Target, a polymerase nucleotidyl transferase domain-containing protein from Pilibacter termitis: MVYTIEEIKEKVKPIAKKYHVKEMYLFGSYARGTATDSSDLDFVVVGNLKRMIPISIDLQETFHLENDVLSEEQMNTMSSPIGRKIKEDFEREKVIVYEE

Starting design, a minibinder of 93 residues: MSKEEAREFLKKLIEEAREEIKENGEISEESFEKYRDALKEILDFWVKNGFEKSAFDSAFELFEELLNGVGDEELFELKKILKKRYLKVKKNQ

Predicted complex (target, then binder):
């Protein structure tokens, strides 16, 4: 089953509040509308560099999907070819899913 | 290795990483491999022994220290290591 953007917004809200996240963005296949049942969830968080792993774990328990959580700081400092691709995709695709 | 010995070993690695970043501004590739392999070994030991989530506190501390000293591919690798082991501990309960 593929989550809707509205379902994602509702389910991330308590997690974002718990970790005092300022903003949370979705990107990747879910943001593009091309997700399948096995697609990963890809997120960027603003304001909480130290809690990326706890946030990712709570998201895994909530959605039962693989996910990756990047901080805004990571997104701004990535310089490898893979990192630059991720940054470009994020800027093109991002959908805000939480704002405090 | 005992639970206490594992914690003490991670504590030493945290101090070592902190000093390396202080002196050099970054973690060398050789040191990263050492920290990564040690982290994997200790976490695998804890998974085998059924340790609770609180055992990951020191692993998170090491991760936080390394955030300032490794590149993005190394950071992705460390995130994967931590998450995989945490999920295994949760499944064992």
């Amino acid at each position: 089953m593929v989550y809707t953007i509205e379902e994602i917004k509702e389910k991330v809200k308590p997690i974002a509040k718990k970790y005092h996240v300022k903003e949370m963005y979705l990107f990747g296949s879910y943001a593009r509308g091309t997700a399948t049942d096995s697609s990963d969830l890809d997120f960027v968080v603003v304001g909480n560099l130290k809690r990326m792993i706890p946030i990712s774990i709570d998201l895994q328990e909530t959605f039962h999907l693989e996910n990756d959580v990047l901080s805004e700081e990571q997104m701004n400092t990535m310089s490898s070819p893979i990192g630059r691709k991720i940054k470009e995709d994020f800027e093109r695709e991002k959908v805000i899913v939480y704002e405090e | 290795m005992s639970k206490e010995e594992a914690r003490e070993f991670l504590k030493k690695l945290i101090e070592e990483a902190r000093e390396e970043i202080k002196e050099n501004g970054e973690i060398s590739e050789e040191s990263f491999e050492k920290y990564r392999d040690a982290l994997k070994e200790i976490l695998d030991f804890w998974v085998k022994n059924g340790f609770e989530k609180s055992a990951f506190d020191s692993a998170f501390e090491l991760f936080e220290e390394l955030l300032n000293g490794v590149g993005d591919e190394e950071l992705f690798e460390l995130k994967k290591i931590l998450k995989k082991r945490y999920l295994k501990v949760k499944k064992n309960q």

The target site combines hydrophobic and charged surfaces. I53, P54 and I57 form a nonpolar helical patch, with K50 and R51 before it and Q60 and E61 after it. Acidic E66 leads into a strand carrying D68, and further along, a loop from M78 to S80 precedes helical I82, G83 and I86.

All structures and binding outcomes here are predictions from modeled complexes, not measurements. Each step makes substitutions in the binder and is compared with the parent sequence, the best design so far. The starting design has no reliable placement on the target.

Step 1, E64Q with E73S and K90H, ranks lower. It removes charges from binder helices 3 and 4, but neither version docks convincingly, so contacts cannot explain the result.

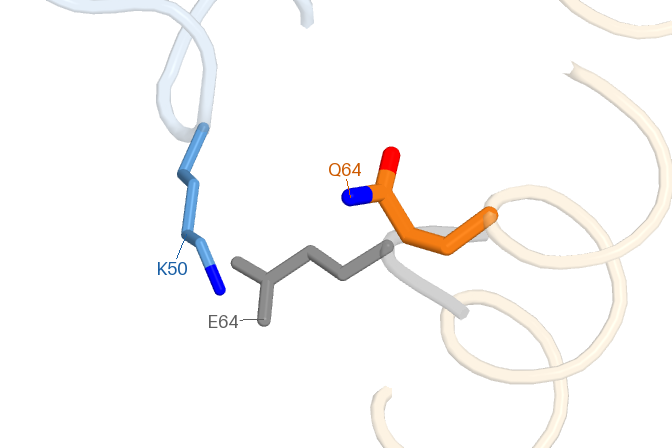
E64Q near target K50, with the old side chain gray, the new one orange and the target blue. Dashes in these pictures mark polar contacts in a single prediction; the discussion ignores those that don't recur across predictions.

Step 2 introduces E64W and K83M, and predicted affinity decreases. Two charged side chains become hydrophobic without producing a defined binding mode.

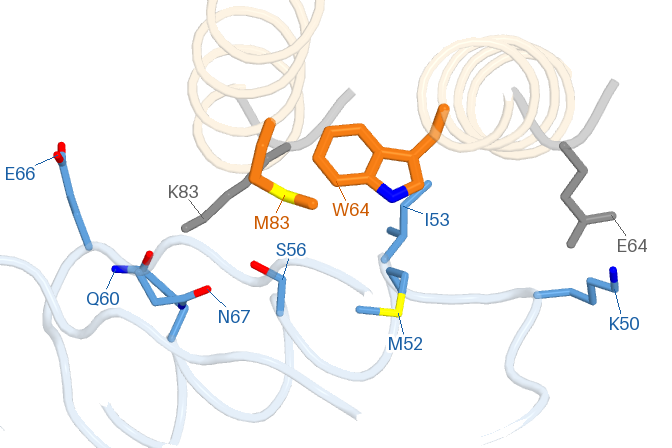
K83M and E64W with target K50, M52, I53, S56, Q60, E66 and N67.

With K79T and L87Y, step 3 underperforms in silico. Helix 4 loses a positive charge and gains a polar aromatic ring, and the binder's position remains uncertain.

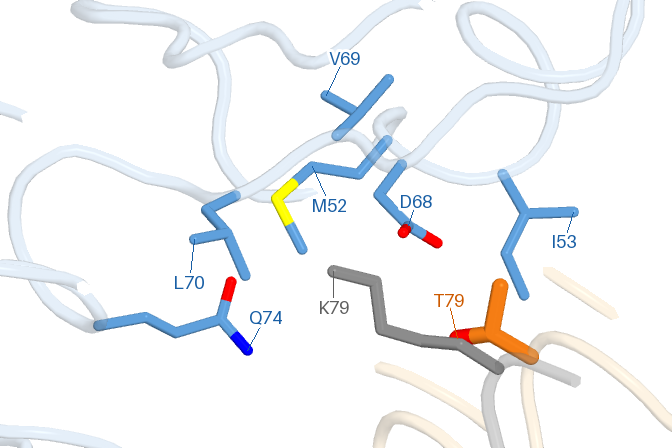
K79T with target residues including I53, D68 and V69.

Step 4 pairs E73R with Y86R, and computed binding goes down. Two added arginines on helix 4 leave the complex unsettled, despite the site's acidic residues.

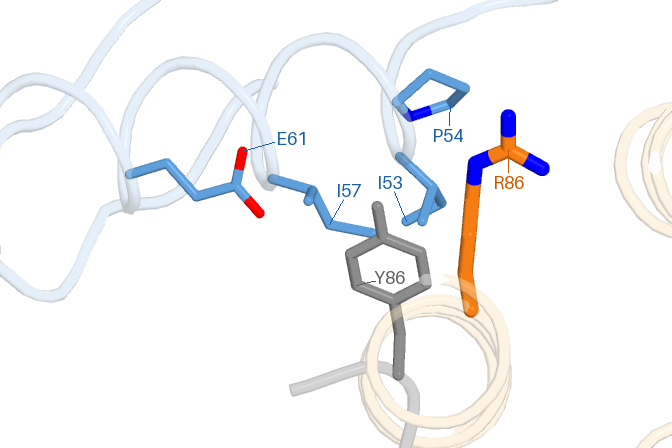
Y86R with target I53, P54, I57 and E61.

F76M and K83Q, in step 5, rank lower. They cost helix 4 a ring and a charge, with no dependable interface to interpret.

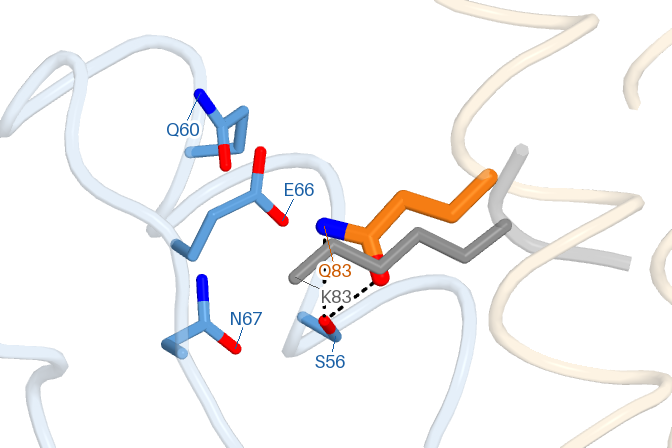
K83Q with target S56, Q60, E66 and N67.

Step 6 combines F60Q, F63N and E64D, and predicted affinity decreases. Replacing two phenylalanines with amides may strip useful hydrophobic surface from helix 3, though the model is too uncertain to show it.

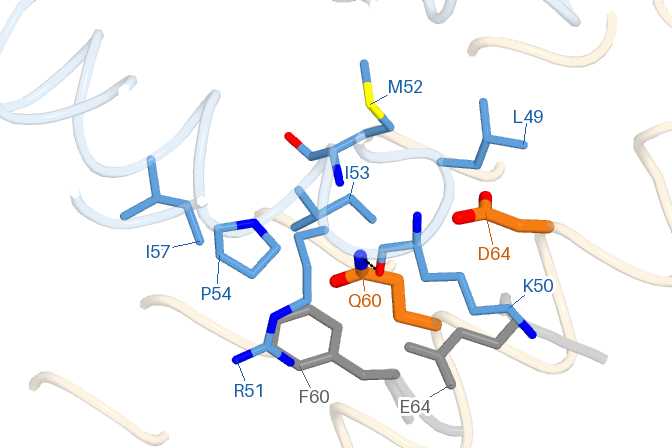
F60Q and E64D with target L49 through P54 and I57.

In step 7, E73K, L82N and Y86F underperform in silico. All three lie on helix 4, and no trustworthy contacts emerge to separate their effects.

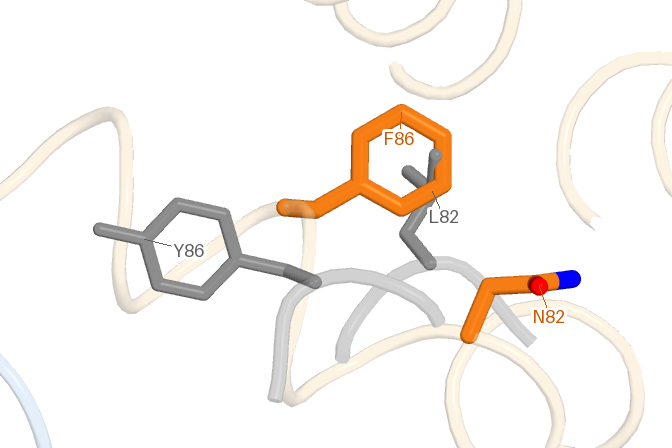
Y86F and L82N, with the old binder overlaid on the new pose and no target residue close enough to draw.

Step 8 makes K53A, F60Y and L82P, and ranks lower. A proline inside helix 4 could disrupt its backbone hydrogen bonds, but docking remains ambiguous. The starting design is still the parent sequence.

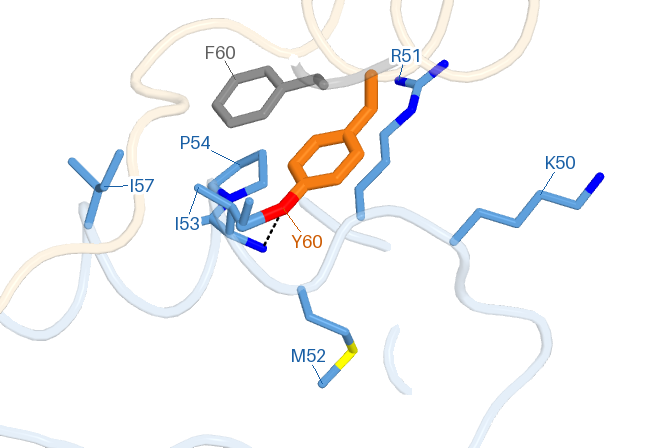
F60Y with target K50 through P54 and I57.

Step 9 brings E64D, N68S and L87F, and predicted affinity increases greatly. The binder now adopts a well-defined pose. On helix 3, the shorter acid D64 rests against target K50, while S68 makes no consistent contact. On helix 4, F87 lies against target I57, Q60 and E61, where a broad ring plausibly covers more nonpolar surface than leucine. No substitution earns sole credit, and E64D did not suffice with different partners in step 6. All three enter the parent sequence.

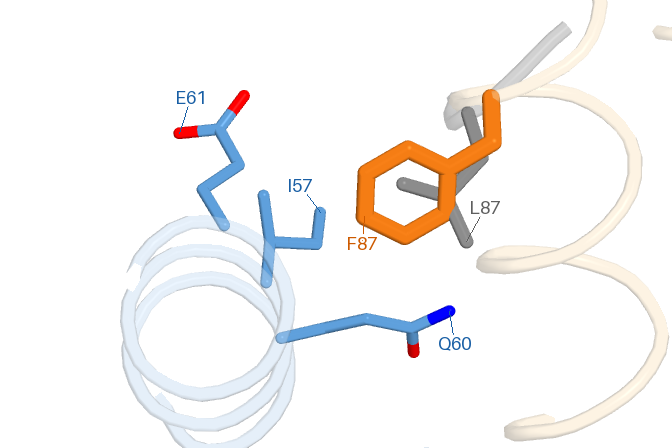
L87F with target I57, Q60 and E61.

With G69Q and K80R in step 10, computed binding goes down sharply. Binder loop position 69 has no lasting target contact in either form. On helix 4, R80 only grazes target D40 and D68, where K80 had no regular partner, and binder E73 gains contact with target I82. These small changes do not explain so large a loss.

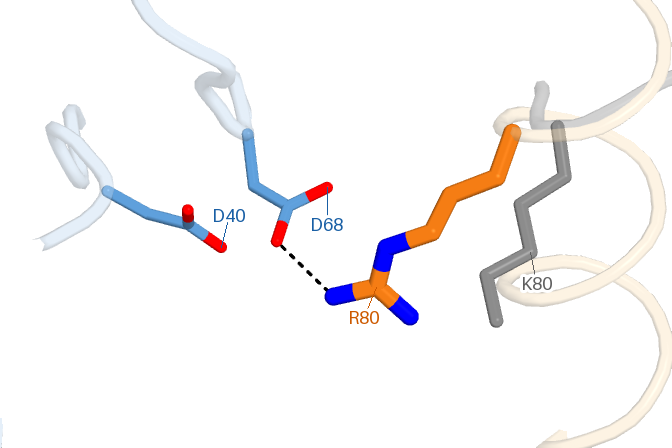
K80R with target D40 and D68.

Step 11, E73P with E74Y, outperforms the parent sequence in silico. Binder E73 only brushed target S80 and I82, whereas P73 nestles against target M78, I82, G83 and I86. Proline is often tolerated near the start of a helix, as here in helix 4, and its nonpolar ring probably suits this patch better than a carboxylate. Binder position 74 holds no steady contact before or after, though an indirect contribution is possible.

The pose also shifts. Binder G25 gains a backbone hydrogen bond to target S79, and binder E26 and E61 meet target S80 and R51, respectively. Binder D72 releases target M78 and S80, and binder F76 leaves target I86. Both substitutions are kept.

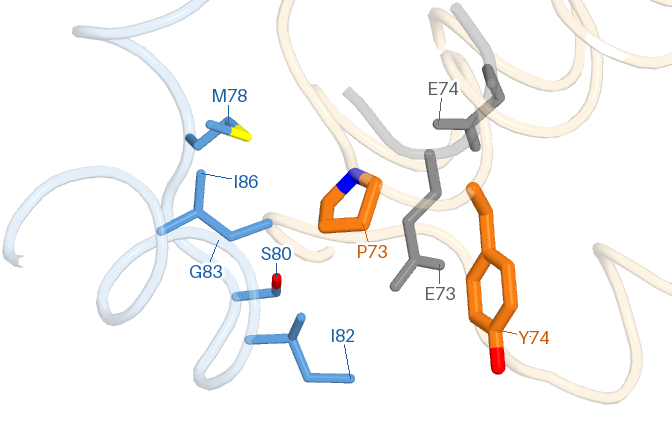
E73P and E74Y with target M78, S80, I82, G83 and I86.

Step 12 tries F60I and G69Q, and ranks higher. On helix 3, F60 touched target I53 and I57, while the smaller, branched I60 fits against I53 and P54, preserving hydrophobic contact. Binder Q69 leans on target E73, replacing glycine's backbone hydrogen bond to target T77. Binder D64 trades a salt bridge with target R51 for packing against K50 and M52, and the backbone of binder S68 bonds to target S71. Binder E61 and P73 lose target R51 and M78, respectively.

Both substitutions carry forward. The presence of G69Q here casts suspicion on K80R in step 10, although the parent sequence and pose differ.

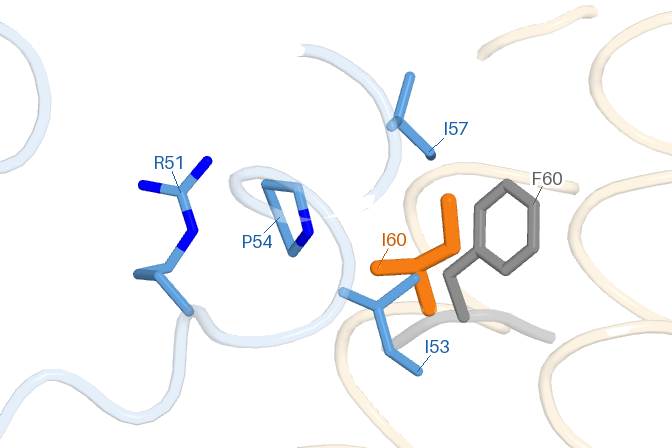
F60I with target R51, I53, P54 and I57.

In step 13, F76I and K79Q decrease predicted affinity. On helix 4, K79 lay against target I53, formed a salt bridge with D68 and hydrogen-bonded to the V69 backbone. Neutral Q79 bonds to target Q74 instead, and binder position 76 moves from target D68 to L70 and M78. Binder K80 picks up salt bridges to target D40 and D68, apparently too little compensation. Losing the K79 network is a likely cause, though F76I may contribute.

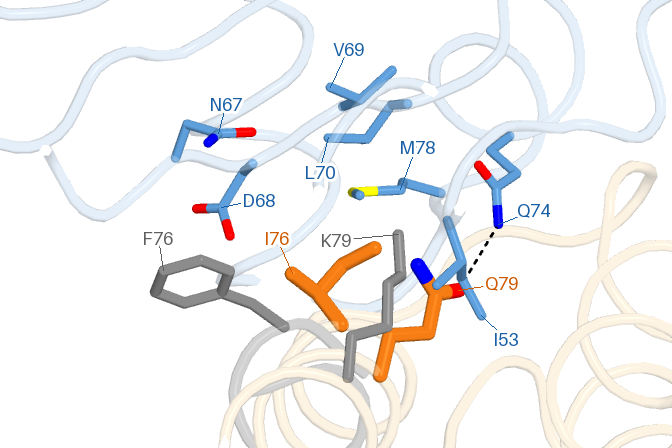
K79Q and F76I with target I53, N67 through L70, Q74 and M78.

Step 14, E26R with L67G, ranks far lower. Binder loop position 26 still touches target S80, and position 67 retains its backbone hydrogen bond to target Q74. Elsewhere, binder K79 loses its salt bridge to target D68, binder P73 loses target I86, and binder F76 slides from target D68 to L70, Q74 and M78. Flexible glycine may loosen helix 3 and disturb its neighbors, but the charge reversal could also matter.

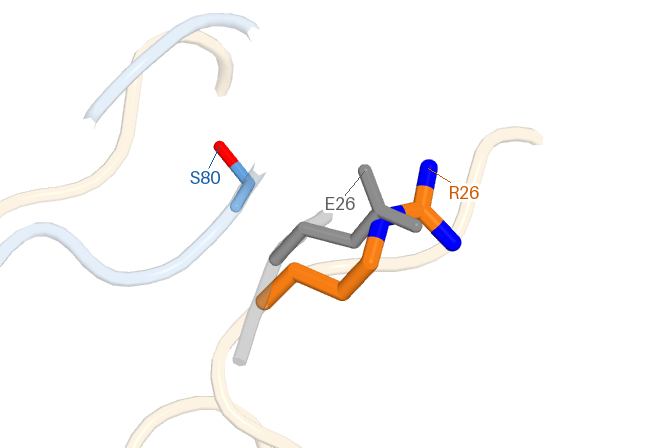
E26R with target S80.

L10V, K79Q and K80R make up step 15, which underperforms badly in silico. Position 10, on helix 1, has no persistent target contact either way. Binder Q79 keeps target I53 and bonds to Q74, but gives up D68 and V69. Binder position 80, formerly just skimming target E66, now forms a salt bridge with D68. Binder P73 again loses target I86, and F76 shifts to target L70 and M78. As in step 13, a neighboring positive charge seems a poor replacement for K79.

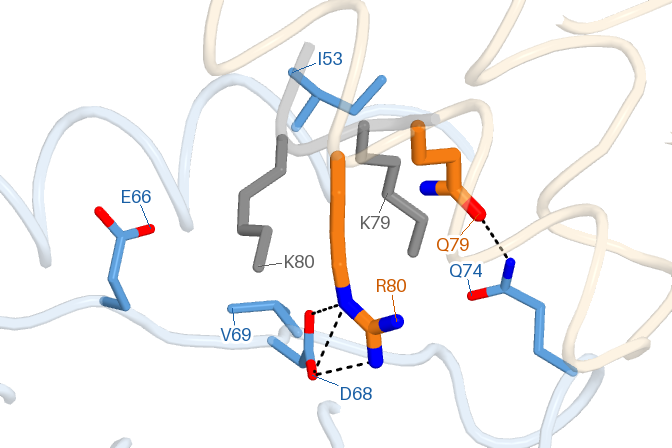
K79Q and K80R with target I53, E66, D68, V69 and Q74.

Step 16 applies E65K, Y86Q and F87M, and computed binding goes down steeply. On helix 3, a salt bridge to target K50 becomes a contact between like charges. On helix 4, Q86 and M87 still reach target I57 but lack aromatic faces, and M87 misses target E61. Binder I60 and F63 also lose their hold on the patch around target I53. Repulsion and poorer hydrophobic coverage could both contribute.

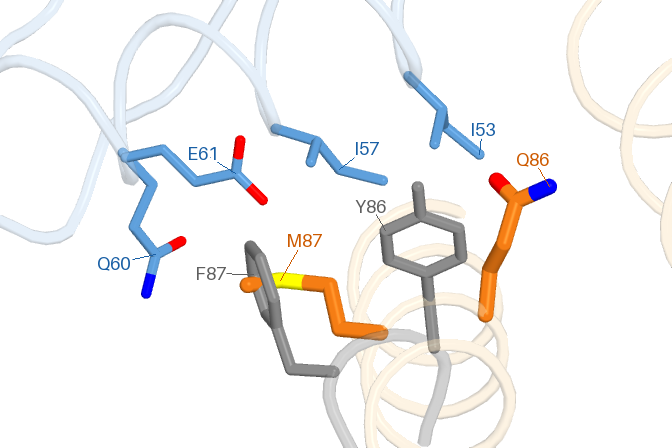
F87M and Y86Q with target I53, I57, Q60 and E61.

With D64W, K79W and K83N in step 17, predicted affinity decreases greatly. The binder no longer has a credible placement. Its D64 had hydrogen-bonded to the backbone of target M52 and I53, an acceptor role that tryptophan's side chain cannot fill. Its K83 had touched target I57, paired with E66, and hydrogen-bonded to S56, Q60 and the N67 backbone, a network probably beyond short, neutral asparagine. With K79 also gone, the individual costs cannot be separated.

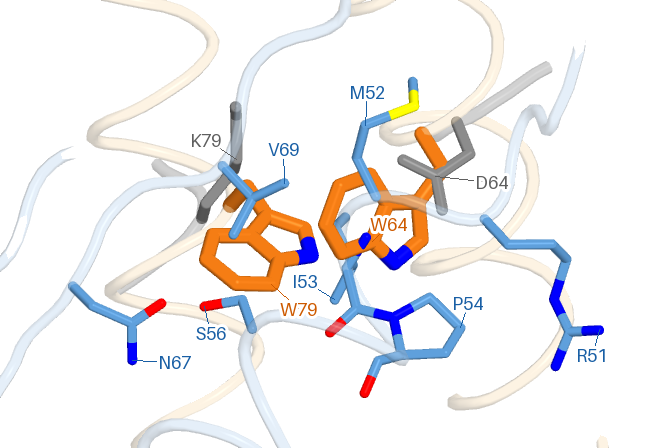
D64W and K79W overlaid on the parent sequence's pose, with target R51 through P54, S56, N67 and V69.

The best design comes from step 12 and carries F60I, E64D, N68S, G69Q, E73P, E74Y and L87F. It ranks far higher than the start and has a confidently predicted interface.

Final sequence: MSKEEAREFLKKLIEEAREEIKENGEISEESFEKYRDALKEILDFWVKNGFEKSAFDSAIELFDELLSQVGDPYLFELKKILKKRYFKVKKNQ

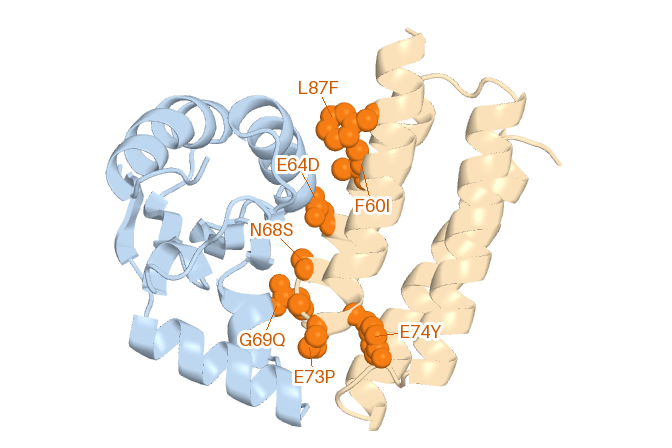
The final complex, with the target pale blue, the binder pale orange and side chains that differ from the start as orange spheres.

The predictions favor a binder that covers both hydrophobic patches of this target. Nonpolar I60 and F63 on helix 3 and aromatic Y86 and F87 on helix 4 cover target I53, P54 and I57, while compact P73 meets target I82, G83 and I86. Around these, the models favor precisely placed charges: a short acid at binder 64 for the target M52 and I53 backbone, an acid at 65 for target K50, and lysines at 79, 83 and 90 for target D68, E66 and E61, respectively. Backbone hydrogen bonds from binder G25, L67, S68 and G71 complete the arrangement.

Because every step changes several residues, these preferences are inferences. The predictions argue against replacing binder K79 and relying on position 80 instead, and against arginine at 80, glycine at 67, a positive charge at 65, tryptophan at 64 or 79, a short neutral residue at 83, and removing the rings at 86 and 87.